Student: The target is a type III secretion system apparatus protein from Enterobacterales: MTLLTQSCRQLIVEAAMAGVNHGLHKEVRAILEVLPFLVPDAEVRLSCQAILLFGLGESEQALQLLEKSQEPDALALRQLFESASPP

The starting design is a 93-residue minibinder: RKEIIRVARRLMRGKLGRALREFKEEAPAAASSSPEGAEIAAEPAPLERRLSRESDPLERLVLAYLEDVSRTDPEVLREARRVGRPILRRLRQ

Computed backbone of the complex, before any changes:
Amino acid sequence: MTLLTQSCRQLIVEAAMAGVNHGLHKEVRAILEVLPFLVPDAEVRLSCQAILLFGLGESEQALQLLEKSQEPDALALRQLFESASPP
Amino acid sequence: RKEIIRVARRLMRGKLGRALREFKEEAPAAASSSPEGAEIAAEPAPLERRLSRESDPLERLVLAYLEDVSRTDPEVLREARRVGRPILRRLRQ
Repeated sequence: MTLLTQSCRQLIVEAAMAGVNHGLHKEVRAILEVLPFLVPDAEVRLSCQAILLFGLGESEQALQLLEKSQEPDALALRQLFESASPP
Repeated sequence: RKEIIRVARRLMRGKLGRALREFKEEAPAAASSSPEGAEIAAEPAPLERRLSRESDPLERLVLAYLEDVSRTDPEVLREARRVGRPILRRLRQ
């Protein structure tokens, strides 16, 4: 019966991104499983998935996912993640 | 890595909000002519049941997000708390 509004979906997605920084990896993975229901836009969803995967330490998967998109936002995220190379 | 995630989140905040807002704006503008998206797009049993079963994990994520936001933008924290509490209450039902 409960429908998720735009504000709720945005909050949940942004909370998952913050949870990565707080070590809540199990919770983030659970959100990843339901992300298609939270974010219907395929290109935005792809970017959100990549961000979460990168934060979980799966940087290779995140970059591979971003390479599938030609969107400017995906390119910007890819450049950002690649610039985070270890010193 | 934490700083990279914060930057990425800021980059996506506008686009995420715009994509989700387009869904909302379409619904009000065509409320009488496009009813199929409001109830059918909702998959409350699988999503809510999964999140509800793990209510503590979602609550922890929302609290972590609110804490992170409060260190960055106090006005956003106030708005996020107003949105987050109803989400947690609904999922606990």

How does it sit on the target?

Tutor: The helical binder can't be placed there with any certainty. All structures and binding effects we discuss are computed, not measured.

Student: If the Ile5 to Asn variant were built, would it outdo the start?

Tutor: Probably not; it is predicted to fall short. A greasy side chain in the binder's first helix becomes polar, but neither version has a reliable placement, so contacts can't explain the loss.

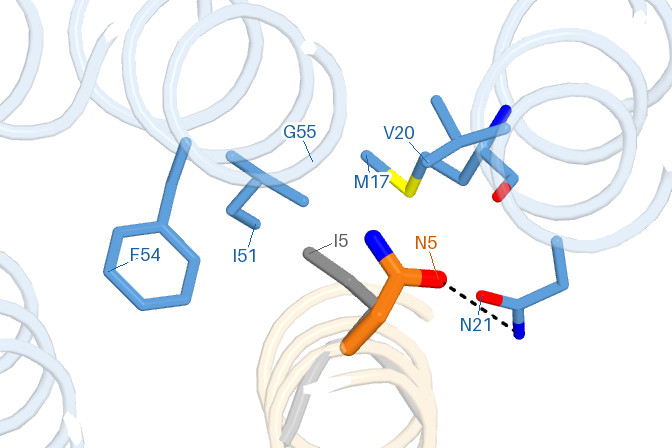
Binder Ile5 to Asn, with the old side chain gray, the new one orange, and target residues including Met17, Val20 and Asn21 blue. Dashes in these pictures mark polar contacts in a single prediction; some don't hold up in repeat predictions, and the text doesn't count them.

Student: Does Gly17 to Asn strengthen or weaken binding?

Tutor: Neither; predicted binding stays about the same. The first helix gains an amide, and the binder's placement remains unresolved.

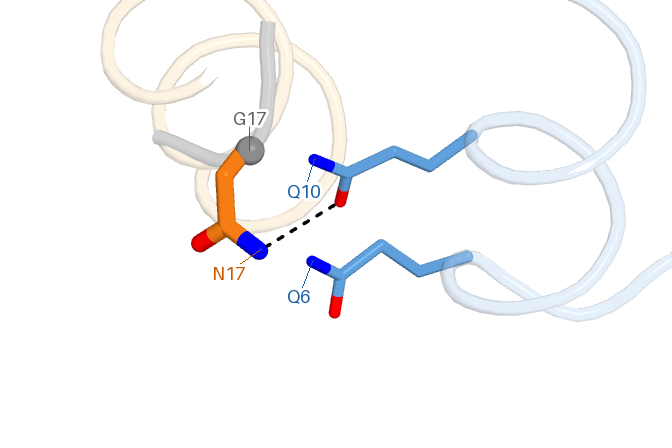
Binder Gly17 to Asn, with target Gln6 and Gln10.

Student: Is Lys24 to Glu bad news?

Tutor: No, good news: predicted binding rises. The binder now has a defined pose, with Glu24, in the first helix, resting against target Thr5 and Gln6 and hydrogen bonding to the latter's backbone. Unlike lysine, a carboxylate can accept a bond from a backbone NH, which may explain the gain. This becomes the working design, the basis for further mutations and comparisons.

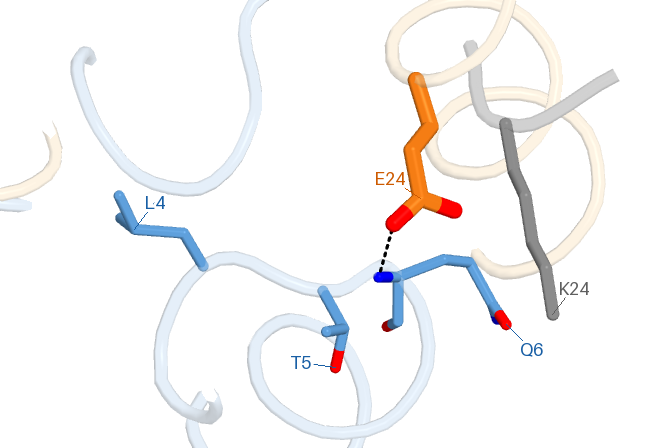
Binder Lys24 to Glu, with target Leu4, Thr5 and Gln6.

Student: Would Pro46 to Glu beat that?

Tutor: Most likely, by the prediction, so it is kept. The proline, in the second helix, has no lasting contact, whereas glutamate lies against target Phe37. Removing proline may also suit the helix, so that contact needn't be the cause.

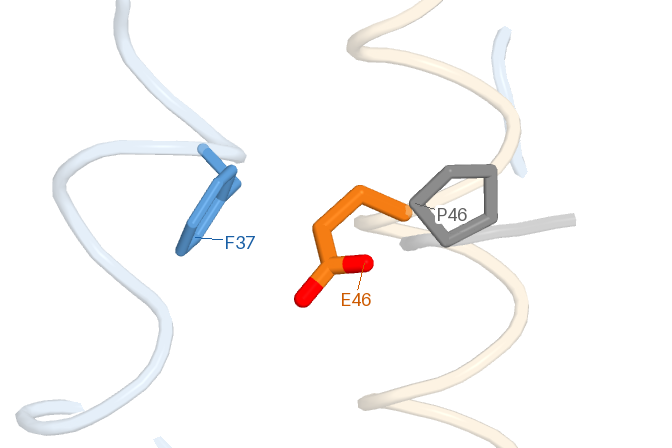
Binder Pro46 to Glu, with target Phe37.

Student: Which way does Pro57 to Ala move binding?

Tutor: Neither way appreciably, as modelled, so proline stays. In the second helix, alanine still touches target Glu27 but loses Ala30. Gains elsewhere, including binder Tyr65 against target Ala18, may compensate.

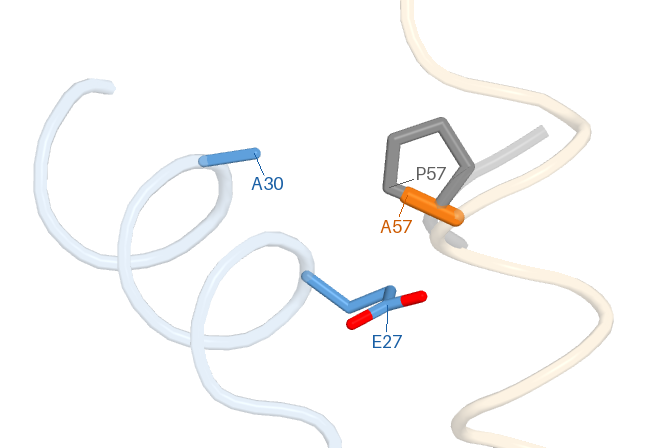
Binder Pro57 to Ala, with target Glu27 and Ala30.

Student: Is Arg6 to Pro together with Glu46 to Arg harmful?

Tutor: No, the pair is predicted to be neutral, and isn't kept. Either residue at binder position 6 only grazes target Asn21. Arg46 gives up target Phe37, while binder Arg9 gains target Glu14. Both mutations could be mild, or their effects could cancel.

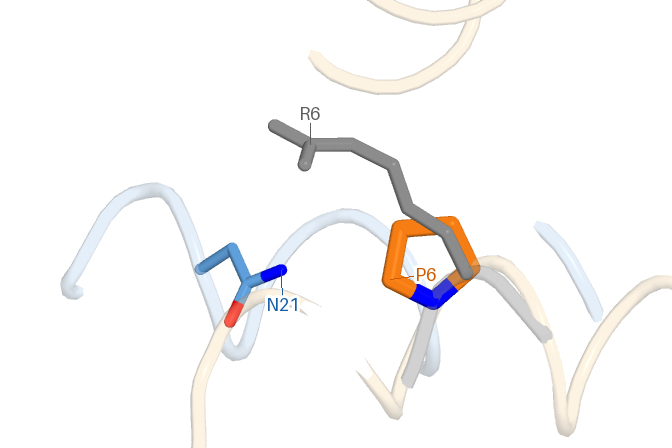
Binder Arg6 to Pro, with target Asn21.

Student: Would Val83 to Ala improve on the working design?

Tutor: Probably not; it is expected to bind less well. From the third helix, valine meets target Ser7, Cys8 and Leu11, while alanine reaches only Leu11. That patch seems to need more nonpolar bulk.

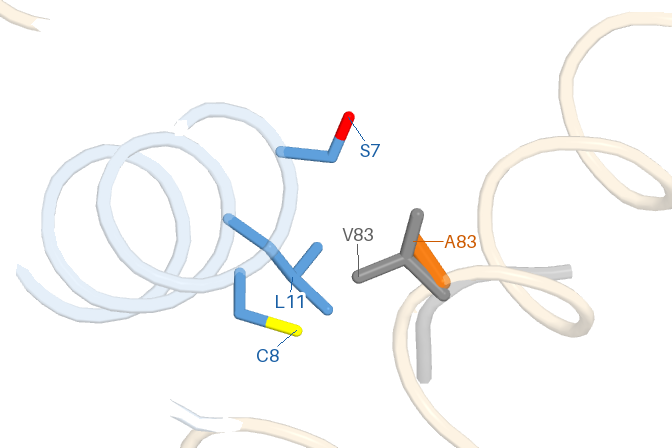
Binder Val83 to Ala, with target Ser7, Cys8 and Leu11.

Student: Does combining Ile5 to Met with Asp68 to Asn tighten or loosen binding?

Tutor: It is predicted to loosen it greatly. Binder Ile5 sits against target Asn21 and Gly55, and Asp68, in the binder's second helix, hydrogen bonds to target His22. With a more flexible chain at one site and no charge at the other, the pose becomes uncertain. Neither mutation can be blamed alone.

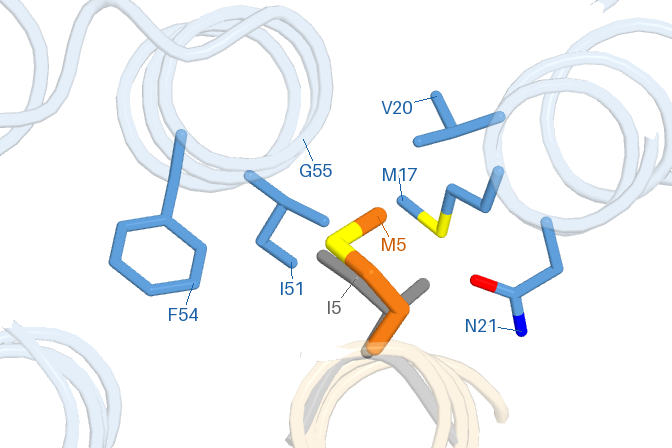
Binder Ile5 to Met, with target residues including Met17, Asn21 and Gly55.

Student: Frankly, does Val62 to Ala spell trouble?

Tutor: Yes, modelled binding suffers badly. This second-helix valine presses on target Leu11, whereas alanine merely brushes target Ala15. Removing two methyl groups probably leaves a hydrophobic gap that new contacts elsewhere can't offset.

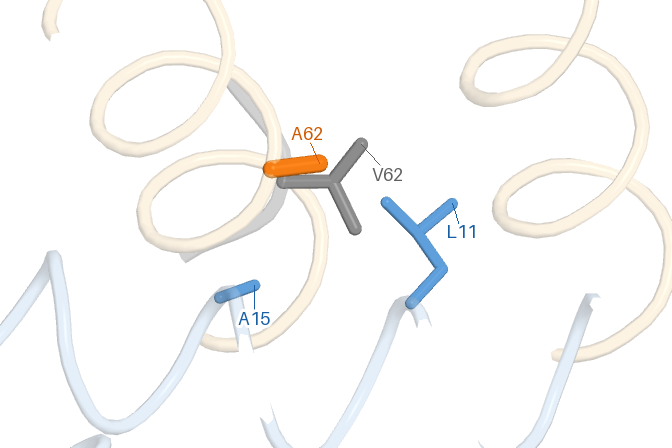
Binder Val62 to Ala, with target Leu11 and Ala15.

Student: If built, would Arg50 to Val come out ahead?

Tutor: Probably not; the prediction puts it behind. Arginine stretches from the second helix across target Val34 and Phe37, and valine retains only Val34. Reach may matter more here than greasiness.

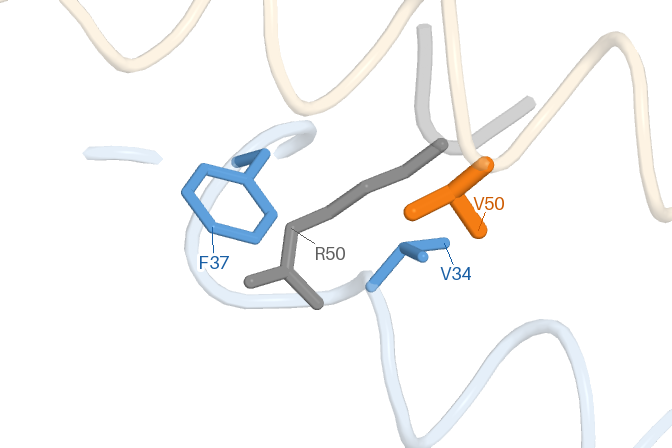
Binder Arg50 to Val, with target Val34 and Phe37.

Student: Does Lys15 to Arg strengthen or weaken binding?

Tutor: It is predicted to strengthen it, and joins the working design. Both side chains reach from the first helix to target Val44 and Asp73, but the salt bridge moves from target Asp73 to Asp41. Arginine's broader charged group may fit this acidic patch better. Nearby, binder Leu11 gains target Asp73, and binder Leu16 gains target Cys48.

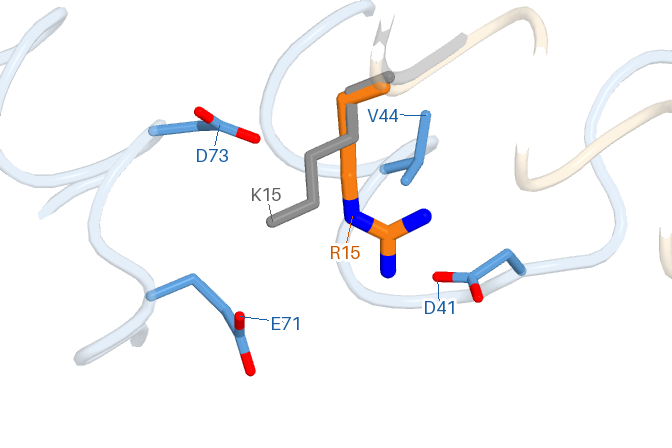
Binder Lys15 to Arg, with target Asp41, Val44, Glu71 and Asp73.

Student: Is Glu24 to Trp bad for binding?

Tutor: Yes, computed binding drops sharply. Tryptophan lies against target Gln6 and Arg9 but loses the hydrogen bond to the Gln6 backbone. Binder Ala8, Leu11 and Met12 also lose contacts, suggesting that the bulky ring shifts the first helix.

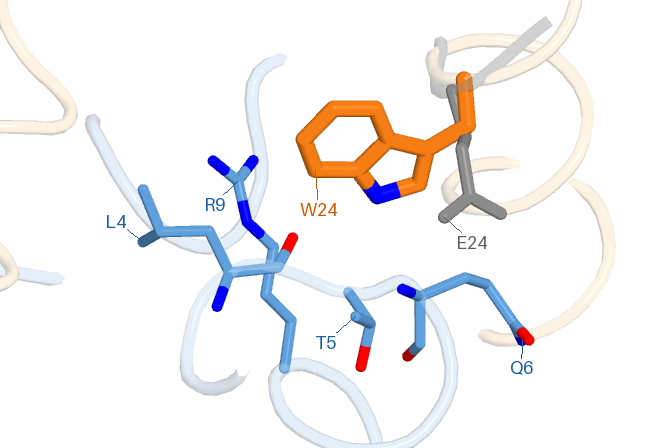
Binder Glu24 to Trp, with target Leu4, Thr5, Gln6 and Arg9.

Student: Would Gly17 to Ser beat the working design?

Tutor: Probably not; it is predicted to fall short. Glycine hardly meets target Gln6 and Gln10, while serine hydrogen bonds to Gln6 and, through its backbone, to Gln10. Binder Arg21 loses target Gln6, but the contacts don't clearly explain the decline.

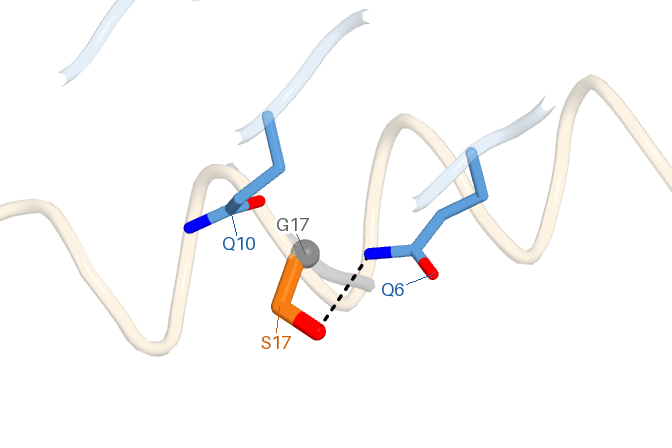
Binder Gly17 to Ser, with target Gln6 and Gln10.

Student: Is binding stronger or weaker with Leu16 to Phe?

Tutor: Much weaker, as modelled. Leucine nestles among target Gln10, Val13, Val39, Val44 and Cys48. Phenylalanine keeps these and adds target Arg9, yet binder Ala8, Leu11 and Met12 lose contacts. The ring is probably too large to let the first helix seat properly.

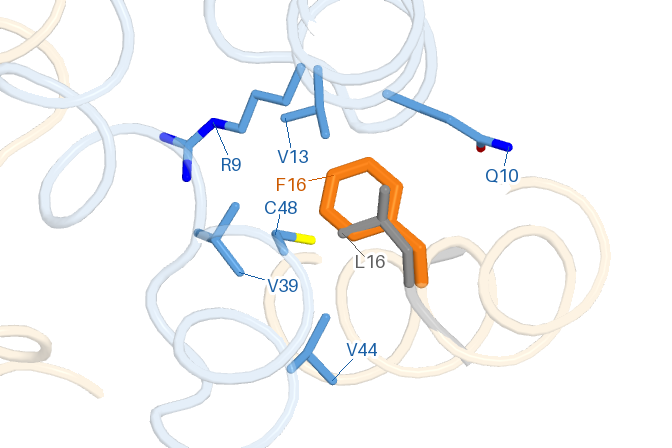
Binder Leu16 to Phe, with target residues including Val13, Val39, Val44 and Cys48.

Student: Does Arg9 to Pro hurt?

Tutor: Yes, predicted binding suffers. The binder's arginine touches target Glu14 and Met17, and proline keeps only Met17. Binder Lys2 also loses its hydrogen bonds to target Asn21, perhaps because proline at this point distorts the first helix.

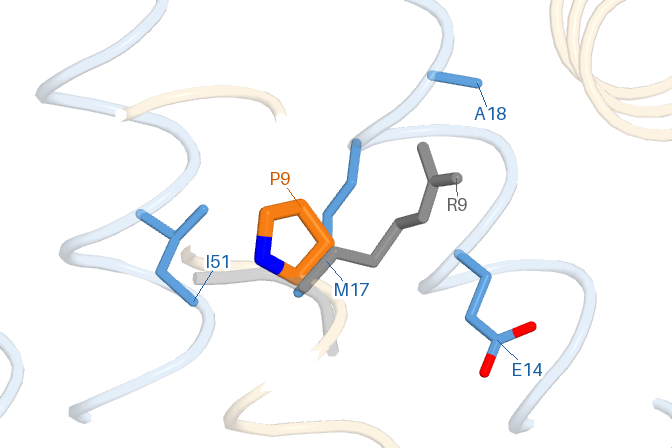
Binder Arg9 to Pro, with target Glu14, Met17, Ala18 and Ile51.

Student: Would a Glu48 to Arg variant bind better?

Tutor: Probably not; it is expected to bind far worse. Glutamate, in the second helix, leans on target Leu4, while arginine finds no stable partner, and binder Pro44 loses that leucine too. The charge reversal may be unwelcome here, though that is an inference.

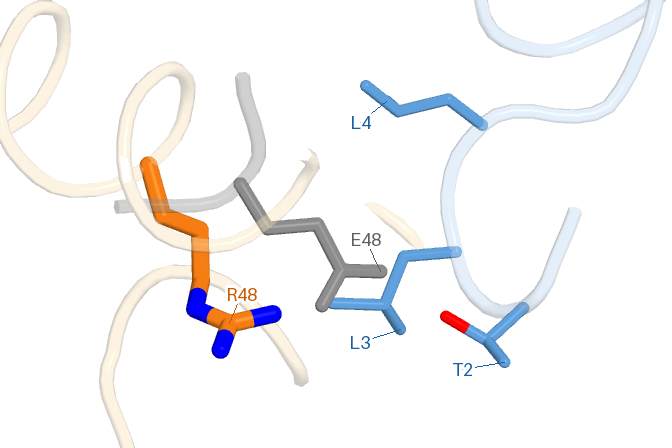
Binder Glu48 to Arg, with target Thr2, Leu3 and Leu4.

Student: Do Pro44 to Glu and Ile87 to Met together strengthen or weaken binding?

Tutor: They are predicted to strengthen it, and both carry forward. Glu44, in the second helix, keeps target Leu4 and adds a salt bridge to target Arg9. Met87, in the third, keeps target Leu3 and Cys8 and extends to Ile12. Charge pairing and longer hydrophobic reach could each help, but their shares can't be separated.

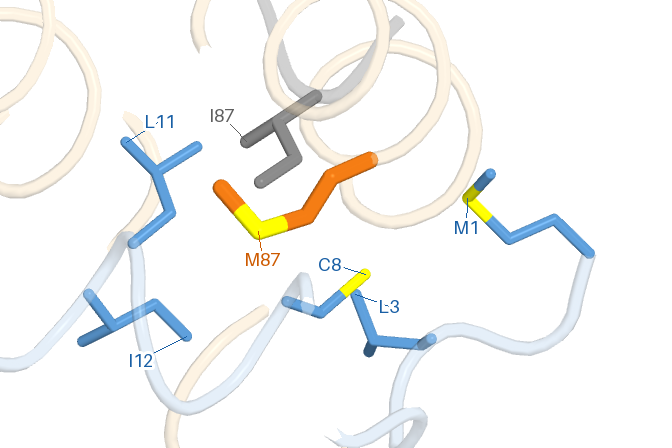
Binder Ile87 to Met, with target residues including Leu3, Cys8 and Ile12.

Student: Is Pro28 to Arg bad news?

Tutor: No, computed binding rises, so it is kept. Proline has no persistent contact, and arginine only skims target Leu3. However, binder Ala27 and Glu44 now meet that leucine, and Glu44 hydrogen bonds to the backbone of target Leu4. Replacing this first-helix proline may help indirectly, by letting its surroundings settle.

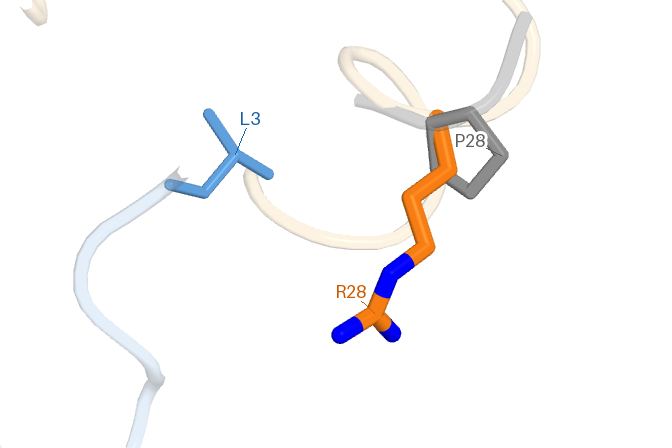
Binder Pro28 to Arg, with target Leu3.

Student: Would Gly17 to Tyr outdo the working design?

Tutor: Probably not; they are predicted to be about even, so glycine stays. Where glycine makes only glancing contact, tyrosine rests on target Gln6 and its backbone hydrogen bonds to target Gln10. Binder Leu11 loses target Asp73 and Leu77, possibly cancelling any benefit.

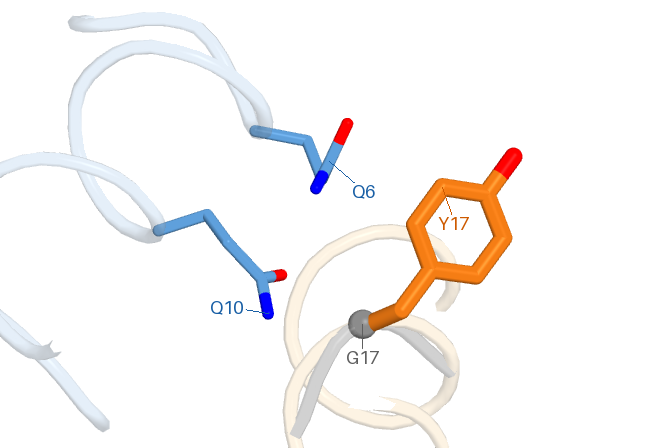
Binder Gly17 to Tyr, with target Gln6 and Gln10.

Student: Which design is best overall?

Tutor: The one combining Lys15 to Arg, Lys24 to Glu, Pro28 to Arg, Pro44 to Glu, Pro46 to Glu and Ile87 to Met. It has a confidently modelled interface and is predicted to bind far better than the start: RKEIIRVARRLMRGRLGRALREFEEEARAAASSSPEGAEIAAEEAELERRLSRESDPLERLVLAYLEDVSRTDPEVLREARRVGRPMLRRLRQ

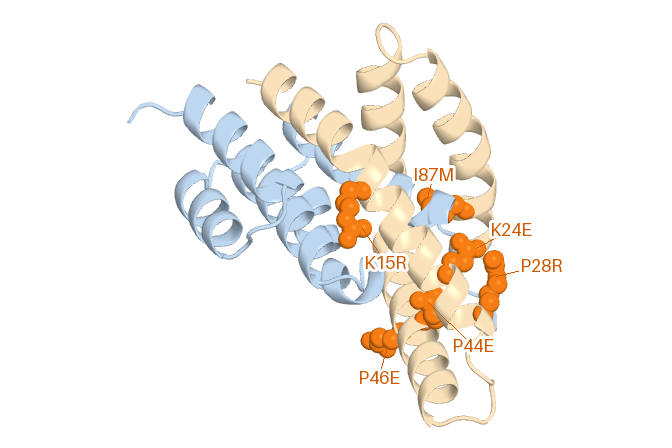
The whole final complex, with the target pale blue, the binder pale orange, and side chains that differ from the start as orange spheres.

Student: So what does this target want from a binder?

Tutor: The predictions favor closely fitted nonpolar side chains along three helices. On the binder's first, Ile4, Ile5, Ala8 and Met12 cover the surface around target Ile51 and Phe81, and Leu16 fills a valine-rich pocket. On the second and third, Leu47 meets target Val34 and Phe37, Leu61 meets target Ala15 and Ile31, and binder Val62, Tyr65, Val83 and Met87 gather around target Leu11.

Around that core, they favor matched polar partners: Arg15 for target Asp41, Glu24 for the backbone of target Gln6, and Glu44 for target Arg9. Binder Asp68 bonds to target His22, though neither it nor Glu44 is varied alone. Arginine is also preferred to proline at binder position 28.

They argue against shrinking binder Val62, Val83 or Arg50, putting large rings at 16 or 24, reversing the charge at 48, or placing proline at 9. And as serine and tyrosine at 17 show, extra contacts at one position need not improve predicted binding across the whole interface.